# Reshaping a minibinder for prolyl tripeptidyl peptidase

The target, a prolyl tripeptidyl peptidase sequence from Bacteroidota: MAGEYLVGLRHSLSQANEIIRIDPQSGEMLDLSRENKEIYDQLSLGRVEERWVKTTDNKEMLVWVVYPPHFDSSKKYPALLYCQGGPQSPVSQFWSFRWNLQLMAANGYIVVAPNRRGLPGFGQEWLEQISGDYGGQNMKDYLSAIDALSAEPFVDRDRLGCVGASYGGFSVYWLAGNHEKRFKAFISHSGIFNLEQQYLETEEMWFADWDLGGPYWERDNKTAQLSYANSPHRFVDKWDTPILCIHGEKDYRILASQGMAAFNAAILRGIPAELLVFPDENHWISKPQNAILWQRRFFAWLDKYLK

The starting binder, 74 residues long: SDFDDLEDLSSDEEDIEEIFEKIFEQIMEFLQEGDKKGAKKYLLKVIKKFRKNGAMTDEVNMFLLFMYMFIMQF

A model of the two together, with the target as the first chain:
Amino acid sequence: MAGEYLVGLRHSLSQANEIIRIDPQSGEMLDLSRENKEIYDQLSLGRVEERWVKTTDNKEMLVWVVYPPHFDSSKKYPALLYCQGGPQSPVSQFWSFRWNLQLMAANGYIVVAPNRRGLPGFGQEWLEQISGDYGGQNMKDYLSAIDALSAEPFVDRDRLGCVGASYGGFSVYWLAGNHEKRFKAFISHSGIFNLEQQYLETEEMWFADWDLGGPYWERDNKTAQLSYANSPHRFVDKWDTPILCIHGEKDYRILASQGMAAFNAAILRGIPAELLVFPDENHWISKPQNAILWQRRFFAWLDKYLK
Amino acid sequence: SDFDDLEDLSSDEEDIEEIFEKIFEQIMEFLQEGDKKGAKKYLLKVIKKFRKNGAMTDEVNMFLLFMYMFIMQF
């Protein structure tokens, strides 16, 4: 089970692996895969490595590492910690121009994509440990992953960035106050800045209630109180690092006010920050012109602080 | 089709950005007509032309990879 899942994830991270999204009963997608292979054979792609990293609670975590094309281990590269959303969604199984790890690698970054606590494919215990534990072991798993890669001679510890969307965007905001000077730039897309606000305003109220352990006003509910104690807005006094906040104005899963509040918090703290709001987008980027702008702003921010 | 306009494959940053815009516009024409296969065939011709002319820099590789992912998304 886990072995097949991990092989599928590795194939989905390379350009040839669009086949994984193909319905086995549709010959049309197999034809697209052959066209895709002709294109991939002409482009320089990043190598994908399976790296197993010991967690702080002595478990083995799979970390996908994507290296820049023409990787030279005698050089030092900037690196990005990729924080997966979900929180129970796997590290990308299909192309997304927003979070394509190969595109980040092609832009000269070593990409560190941990399969942190809560991702599917590593057993029921691993999956369930994130519910009611927002800000818990899964955050330590992120830090273990970036620390393991930062120990390599080819990673420049002074040029690390951290990026993510949705739960990954929440993770970015949490890490902004708890990264202990590891990162020089952050990007959060559709992130949750204030968990109490999220509980009250999300269109997914049943899911928020389950994931956070209950309402924030249940003072005797230890699971819920632990979740809200880890709300990123509570750590803004420790924010010290440039951050780009991105949001769709029509996002009702995580309202744009979350990104706006995070941006304002950074400004009030005297921290370099930008806010990029798409008036006509929801939780995802679906329009071509917005996708171009998103990609240009994403890499412009990282290049400014990490190159 | 603006494929013939790619004969001036300069490495000059100003020239290359103009070339990138022309490639993007042509790909958008294919996608607006729902012709994803046409977009891919055009992209492959562009890639092969950059390789034939020895102009496949890291910047060009990144742009063409982005165009491919863009086609796959839309």
């Amino acid at each position: 089970m886990a072995g097949e899942y991990l092989v599928g994830l590795r194939h989905s991270l390379s350009q040839a692996n669009e086949i994984i999204r193909i319905d086995p009963q549709s010959g049309e997608m197999l034809d697209l895969s052959r066209e895709n292979k002709e294109i991939y054979d002409q482009l320089s792609l990043g190598r994908v490595e399976e790296r197993w990293v010991k967690t702080t609670d002595n478990k083995e975590m799979l970390v996908w590492v994507v290296y820049p094309p023409h990787f030279d281990s005698s050089k030092k590269y900037p690196a990005l910690l990729y924080c997966q959303g979900g929180p129970q969604s796997p590290v990308s199984q299909f192309w997304s121009f927003r979070w394509n790890l190969q595109l980040m690698a092609a832009n000269g970054y070593i990409v560190v994509a941990p399969n942190r606590r809560g991702l599917p494919g590593f057993g029921q215990e691993w999956l369930e440990q994130i519910s009611g534990d927002y800000g818990g072991q899964n955050m330590k798993d992120y830090l273990s992953a970036i620390d393991a890669l930062s120990a390599e001679p080819f990673v420049d510890r002074d040029r690390l960035g951290c990026v993510g969307a949705s739960y990954g965007g929440f993770s970015v905001y949490w890490l902004a106050g708890n990264h202990e000077k590891r990162f020089k730039a952050f990007i959060s897309h559709s992130g949750i800045f204030n968990l109490e606000q999220q509980y009250l305003e999300t269109e997914e109220m049943w899911f928020a209630d389950w994931d956070l352990g209950g309402p924030y006003w249940e003072r005797d509910n230890k699971t819920a109180q632990l979740s809200y104690a880890n709300s990123p807005h509570r750590f803004v006094d420790k924010w010290d690092t440039p951050i780009l906040c991105i949001h769709g104005e029509k996002d009702y899963r995580i309202l744009a006010s979350q990104g706006m509040a995070a941006f304002n918090a950074a400004i009030l703290r005297g921290i370099p920050a930008e806010l990029l709001v798409f008036p006509d987008e929801n939780h995802w980027i679906s329009k071509p012109q917005n996708a171009i702008l998103w990609q240009r702003r994403f890499f412009a921010w990282l290049d400014k602080y990490l190159k | 089709s603006d494929f013939d306009d790619l004969e001036d494959l300069s490495s000059d940053e100003e020239d290359i950005e103009e070339i990138f815009e022309k490639i993007f516009e042509q790909i958008m024409e294919f996608l607006q007509e729902g012709d994803k296969k046409g977009a891919k065939k055009y992209l492959l011709k562009v890639i092969k032309k950059f390789r034939k002319n020895g102009a496949m820099t890291d910047e060009v590789n990144m742009f063409l990879l982005f165009m491919y992912m863009f086609i796959m998304q839309f």

The binder's helix 3 lies along target residues Glu35 to Leu43. Helix 4 crosses target Ile39, Tyr40 and Leu43, then Trp95 and Leu103. Helix 2 and the binder's tail meet the target around Pro288 and Ile292.

All structures and binding changes here come from computer prediction, with nothing measured in the lab. Each variant is built on the current lead, the best design so far, and compared with it.

## Helix 2 and the aromatic rings of helix 4

What happens to predicted affinity with leucine in place of the binder's Ile16?

Result: It holds steady, and the starting design remains the lead. Neither side chain keeps in touch with the target, so this helix 2 swap probably leaves the interface undisturbed.

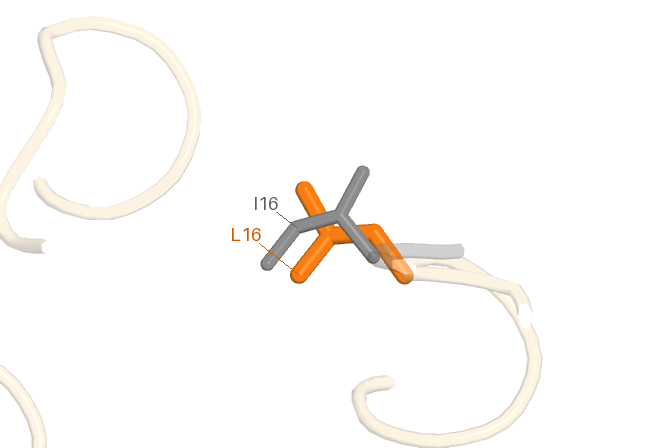
Leucine in place of Ile16, with the old side chain gray and the new one orange; target residues, blue in these close-ups, are too distant to appear here. Throughout, dashed lines are the polar contacts of just the one model drawn; the description keeps to bonds found in a majority of the models.

Consider phenylalanine in place of the binder's Tyr68. Does it raise, lower or preserve predicted binding?

Result: It raises it, and this variant becomes the lead. Tyrosine hydrogen-bonds to target Asn36 and rests against Ile39 and Tyr40. Phenylalanine gives up the bond but touches all three, and binder Met72 now reaches Asn36 too. The ring seems to be what matters: a hydroxyl must shed water to enter an interface, and its bond may not repay that cost.

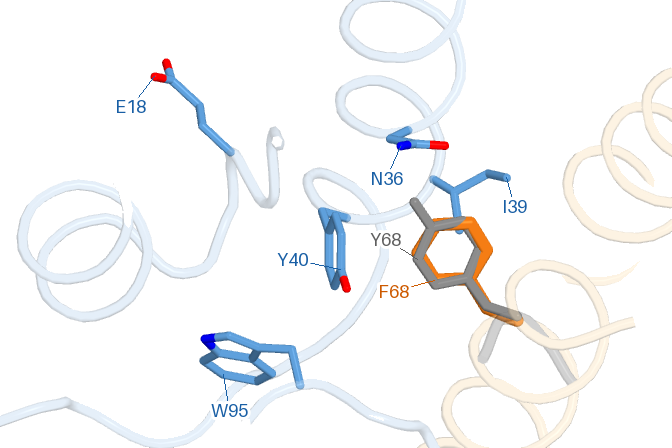
Phenylalanine in place of Tyr68, beside target Asn36, Ile39, Tyr40 and Trp95.

Assume tyrosine is put in place of the binder's Phe70. Is binding predicted to drop?

Result: Yes, and the swap is discarded. Phenylalanine nestles against target Pro288, Ala291 and Ile292, whereas tyrosine keeps only Pro288, which binder Phe74 loses. This nonpolar patch apparently accommodates a hydroxyl poorly, and a new salt bridge from binder Glu17 to target Arg296 does not compensate.

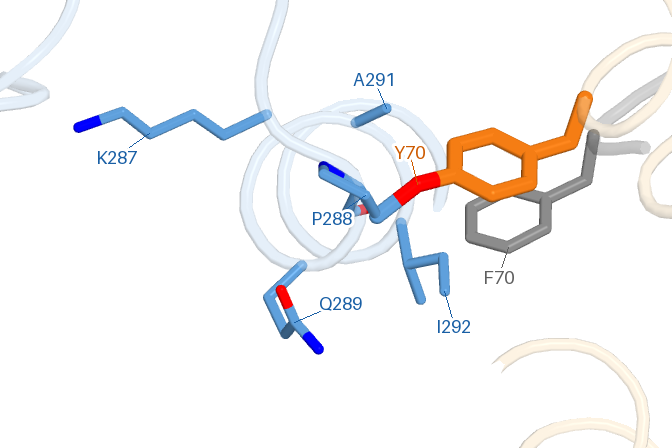
Tyrosine in place of Phe70, near target Pro288, Ala291 and Ile292.

## Helix 4 at the target's leucine patch

Is a variant with arginine in place of the binder's Asn61 and lysine in place of Leu65 predicted to bind more poorly than the lead?

Result: Yes, far more poorly. In the lead, Asn61 hydrogen-bonds to the backbone of target Ser44, and Leu65 sits among target Leu43, Leu45, Gln102 and Leu103. The variant cannot be placed reliably on the target, so its contacts are unknown. Burying a charge among leucines is a plausible cause, though either swap could contribute.

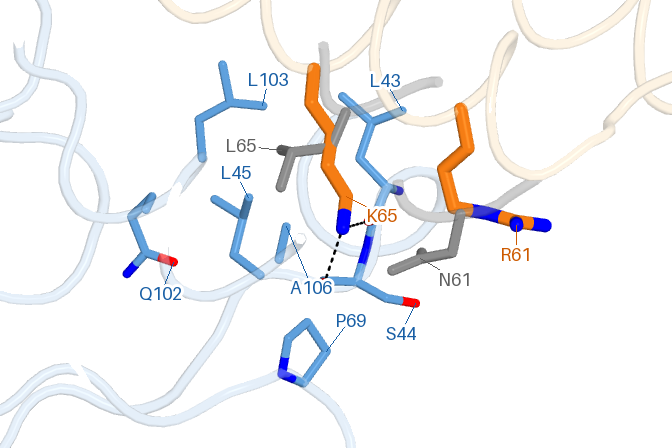
Arginine in place of Asn61 and lysine in place of Leu65, with target Leu43, Ser44, Leu45 and Leu103.

How does asparagine in place of the binder's Leu65 alter predicted recognition of the target?

Result: Recognition worsens sharply, and the lead stands. Asparagine keeps target Leu43 and hydrogen-bonds to the Ser44 backbone, but loses Leu45, Gln102 and Leu103. The two side chains are similar in size, which suggests that this spot needs leucine's nonpolar surface more than an extra hydrogen bond.

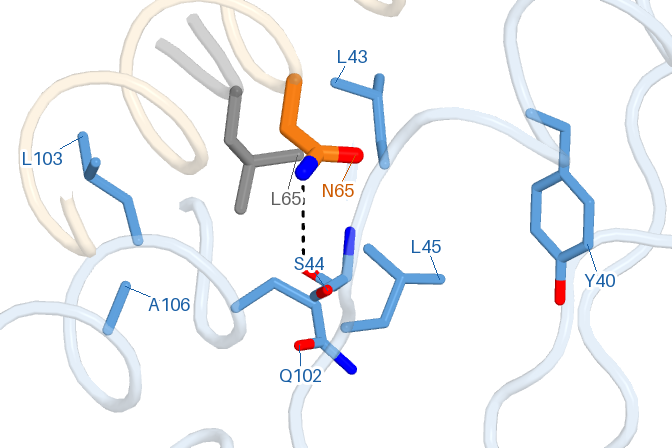
Asparagine in place of Leu65, among target Leu43, Ser44, Leu45 and Leu103.

## Helices 3 and 4 along the target's Glu35 to Leu45 stretch

What happens to predicted affinity with leucine in place of the binder's Lys37 and isoleucine in place of Met72?

Result: It stays level, and neither swap is kept. Lysine only grazes target Glu35, while leucine touches Glu28, Leu32 and Glu35. Isoleucine, meanwhile, loses methionine's contact with target Asn36. The changes may cancel, or both positions may matter little.

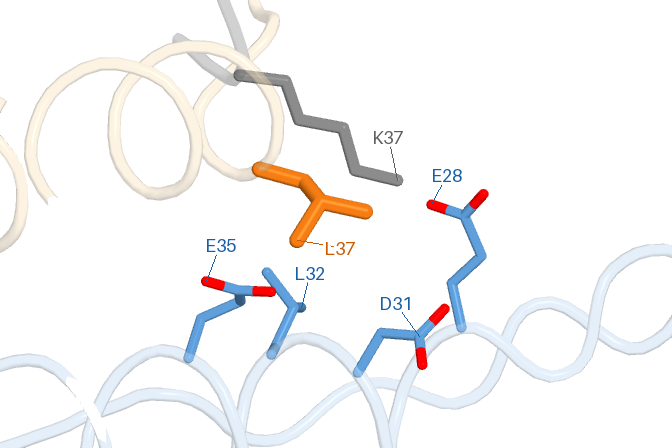
Leucine in place of Lys37, near target Glu28, Leu32 and Glu35.

Consider lysine in place of the binder's Leu44 and isoleucine in place of Phe74. Do they raise, lower or preserve predicted binding?

Result: They lower it, so both are dropped. Leucine lies against target Glu38 and Ile39, and lysine keeps Ile39 while forming a salt bridge with Glu38. At the tail, Phe74 spans target Ser286, Lys287, Pro288 and Ala291, but isoleucine reaches only Pro288. Losing the broad ring may outweigh an exposed charge pair, though the swaps are not tested separately.

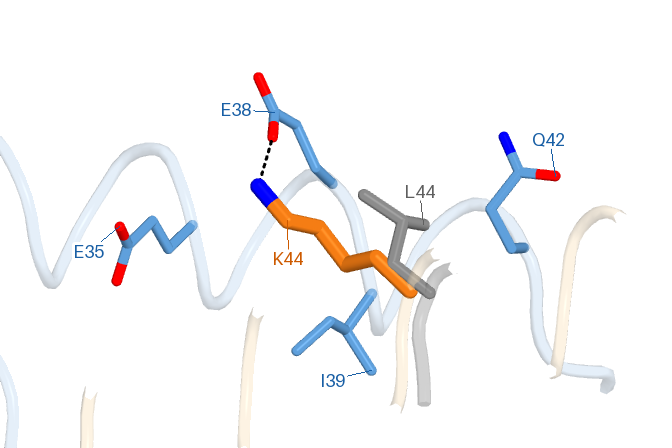
Lysine in place of Leu44, beside target Glu38 and Ile39.

Assume asparagine is put in place of the binder's Arg51 and tyrosine in place of Phe68. Is binding predicted to drop?

Result: Yes, and the lead is unchanged. Arginine hydrogen-bonds to both the backbone and side chain of target Gln42, while the shorter asparagine misses the backbone. Tyrosine bonds to target Asn36 and Tyr40 and adds contact with Trp95, yet it reverses an earlier gain. Either swap could account for the drop.

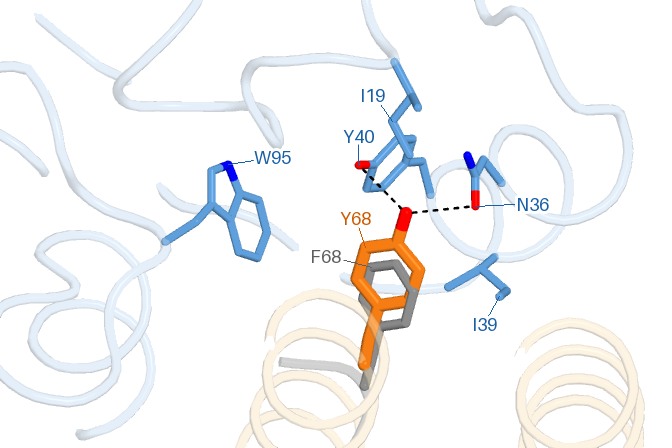
Tyrosine in place of Phe68, with target Asn36, Ile39, Tyr40 and Trp95.

Is a variant with tryptophan in place of the binder's Leu65 and histidine in place of Met69 predicted to bind more poorly than the lead?

Result: Yes, by a wide margin. Tryptophan keeps target Leu43 and Leu45 and reaches Tyr40, Trp95 and the Ser44 backbone, but loses Gln102 and Leu103. Histidine hydrogen-bonds to target Asn100 and touches Trp95, but gives up methionine's contact with Leu103. Added bulk and polarity may together spoil the fit around that leucine.

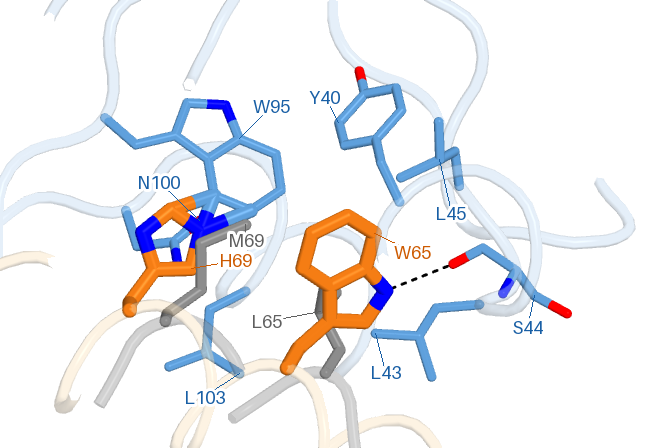
Tryptophan in place of Leu65 and histidine in place of Met69, near target Leu43, Trp95, Asn100 and Leu103.

How do lysine in place of the binder's Arg51 and leucine in place of Met72 alter predicted recognition?

Result: Recognition improves, and both swaps enter the lead. Lysine is long enough to preserve arginine's hydrogen bonds to the backbone and side chain of target Gln42. Leucine only brushes target Asn36, where methionine made fuller contact. The contacts do not explain the gain, and neither swap can be credited alone.

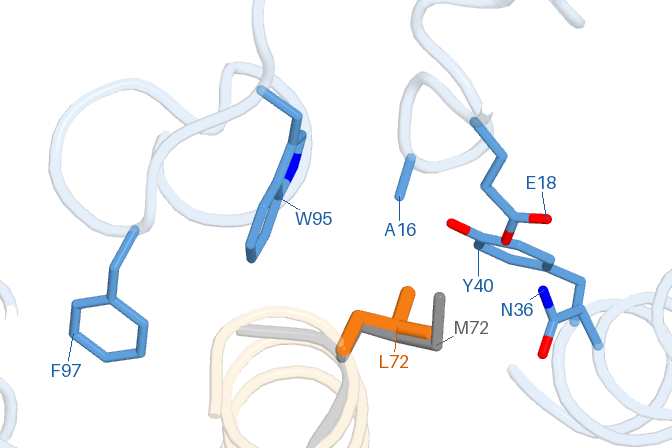
Leucine in place of Met72, near target Asn36, Tyr40 and Trp95.

What happens to predicted affinity with tryptophan in place of the binder's Leu64 and valine in place of Phe68?

Result: It falls, and the variant is set aside. Tryptophan makes fuller contact with target Leu43 than leucine does, but valine retains only Tyr40, losing Asn36 and Ile39. Binder Phe66 and Phe70 also slip off target Phe97. Valine may be too small to replace the ring, although tryptophan could share the blame.

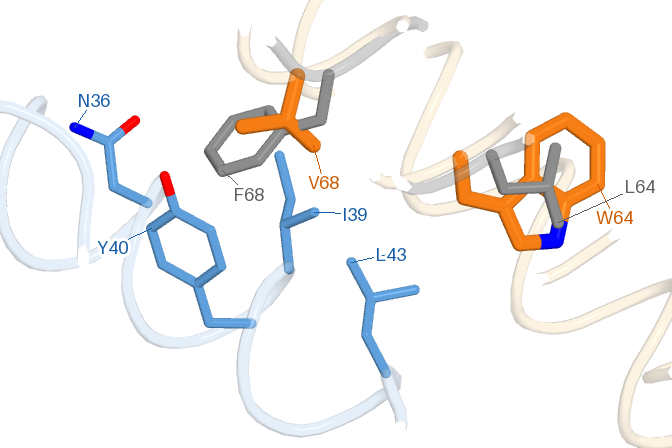
Tryptophan in place of Leu64 and valine in place of Phe68, with target Asn36, Ile39, Tyr40 and Leu43.

Consider phenylalanine in place of both Lys40 and Leu65 in the binder. Does this raise, lower or preserve predicted binding?

Result: It lowers it greatly, so neither swap stays. Phe40 touches target Asn36 and Ile39 but cannot make lysine's hydrogen bond to Asn36. Phe65 keeps all of leucine's partners and adds target Trp95, so a longer contact list is no guarantee of improvement. The lost bond or crowding by either ring could be responsible.

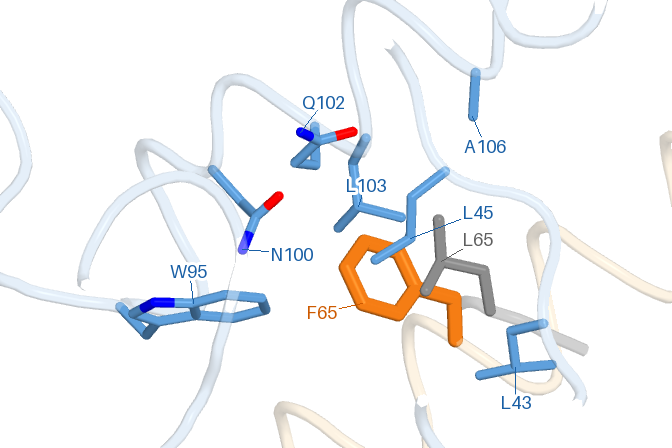
Phenylalanine in place of Leu65, among target Leu43, Leu45, Trp95 and Leu103.

Assume arginine is put in place of the binder's Lys45. Is binding predicted to drop?

Result: No, it is predicted to stay level, and the lead keeps lysine. This helix 3 swap preserves the positive charge, and neither residue has a lasting contact with the target.

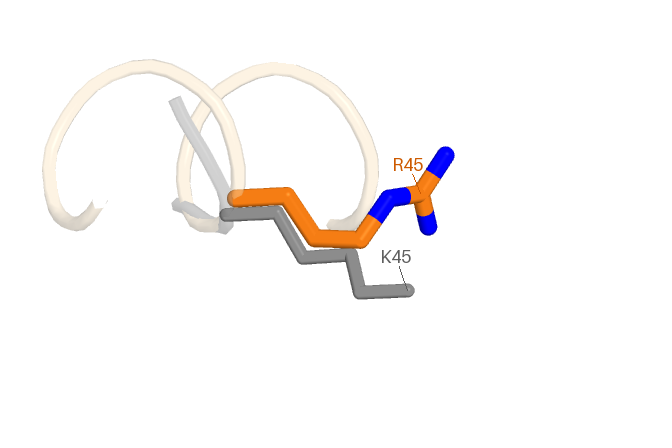
Arginine in place of Lys45, with no target residue near enough to draw.

## Across the binding face, from Gln42 to Ile292 of the target

Is a variant with alanine in place of the binder's Lys37 and tyrosine in place of Phe70 predicted to bind more poorly than the lead?

Result: Yes, more poorly. Alanine loses only a glancing contact with target Glu35. Phe70 in this lead rests on target Phe97, Pro288 and Ile292, whereas tyrosine merely skims Ser286 and Pro288, and binder Phe74 loses both of those residues. Tyrosine is the likelier cause, since it also lowers predicted binding on its own.

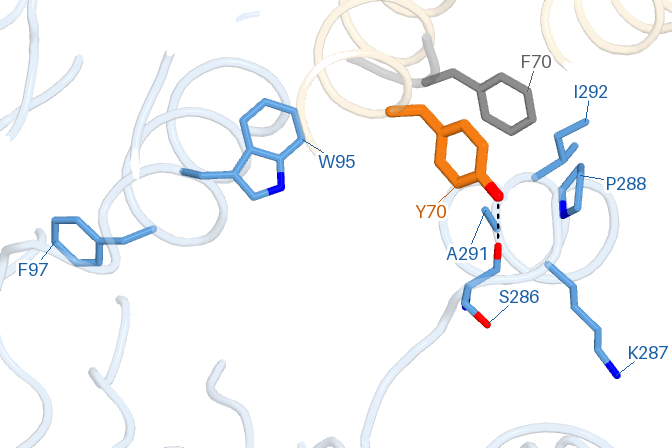
Tyrosine in place of Phe70, near target Phe97, Ser286, Pro288 and Ile292.

How do threonine in place of the binder's Lys51 and methionine in place of Asn61 alter predicted recognition?

Result: Recognition becomes much worse, and both are rejected. The short threonine hardly reaches target Gln42 and loses lysine's hydrogen bonds. Methionine touches target Leu43 and Ser44 but forfeits asparagine's bond to the Ser44 backbone. These polar links may jointly hold the helices in position, since binder Phe66 and Phe70 also lose contacts farther away.

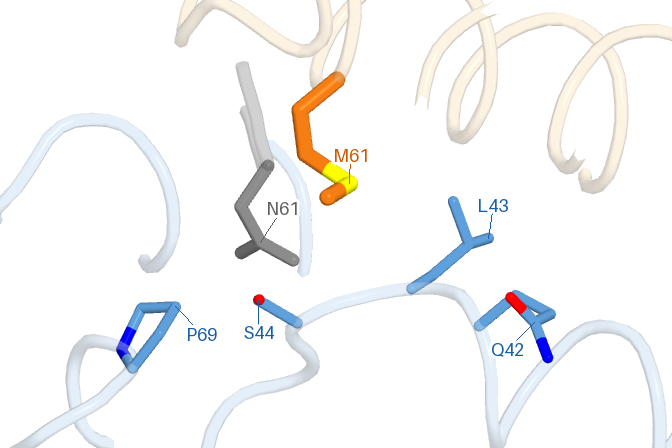
Methionine in place of Asn61, beside target Gln42, Leu43 and Ser44.

What happens to predicted affinity with leucine in place of the binder's Phe68 and tryptophan in place of Phe70?

Result: It falls steeply, and the lead stands. Leucine keeps target Ile39 and Tyr40 but loses Asn36. Tryptophan touches target Phe97 and Ala291 while leaving Pro288 and Ile292, and binder Phe66 loses Ile292 as well. One side chain may be too small and the other too large, but their effects cannot be separated.

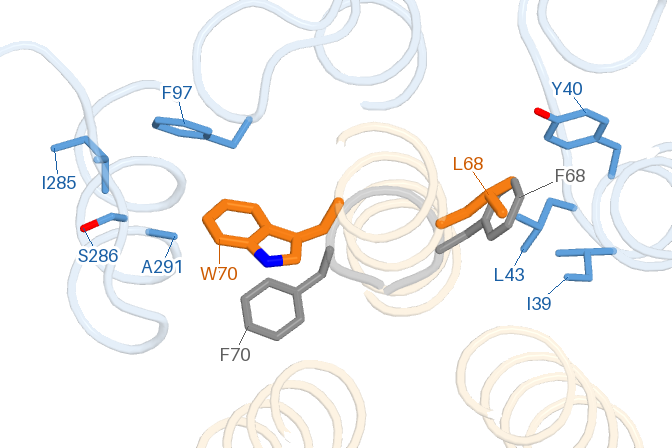
Leucine in place of Phe68 and tryptophan in place of Phe70, with target Ile39, Tyr40, Phe97 and Ala291.

Consider methionine in place of the binder's Phe24 and phenylalanine in place of Met69. Do they raise, lower or preserve predicted binding?

Result: They raise it, and both are carried forward. Met24 preserves helix 2's contact with target Ile292. Phe69 keeps methionine's partners, target Trp95 and Leu103, and adds Ala16, Asn100 and Gln102, the last of which binder Leu65 gives up. The ring plausibly fills this space better while staying against Leu103, unlike the polar histidine, though Met24 may also contribute.

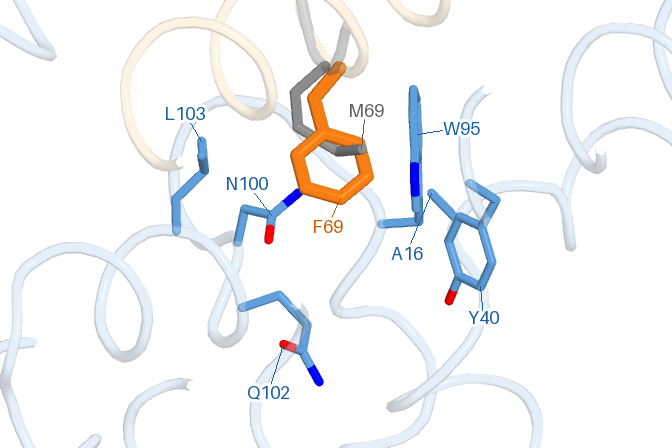
Phenylalanine in place of Met69, among target Ala16, Trp95, Asn100, Gln102 and Leu103.

## What this target wants from a binder

That variant is the best design overall: SDFDDLEDLSSDEEDIEEIFEKIMEQIMEFLQEGDKKGAKKYLLKVIKKFKKNGAMTDEVNMFLLFMFFFILQF

It differs from the start by Met24, Lys51, Phe68, Phe69 and Leu72. Its modelled interface is confident, and its predicted binding is far better than the starting design's.

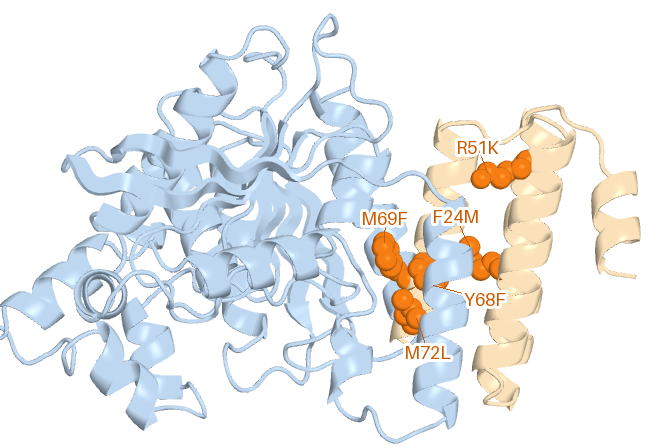
The final complex, with the target pale blue, the binder pale orange and the changed side chains as orange spheres.

The predictions favor a nonpolar face on binder helix 4. Leu65 sits against target Leu43 and Leu45, and every variant replacing it fares far worse, though only asparagine is tested alone. Phenylalanine is favored at binder position 68 over target Ile39 and Tyr40, at 69 beside Trp95 and Leu103, and at 70 against Pro288 and Ile292. Binder Phe66, never varied, and Phe74 extend this aromatic surface.

Around it, the predictions favor keeping polar links: a long lysine or arginine at binder position 51 for target Gln42, Asn61 for the Ser44 backbone, and Lys40 for Asn36. The evidence for these, as for Phe69 and Phe74, comes from paired swaps. Binder positions 16, 37, 45 and 72 appear more forgiving.

The predictions argue against hydroxyls on the rings at binder positions 68 and 70, polar or bulky residues at 65, and smaller side chains at 68. An added hydrogen bond or salt bridge is not predicted to rescue a design that loses its close nonpolar fit.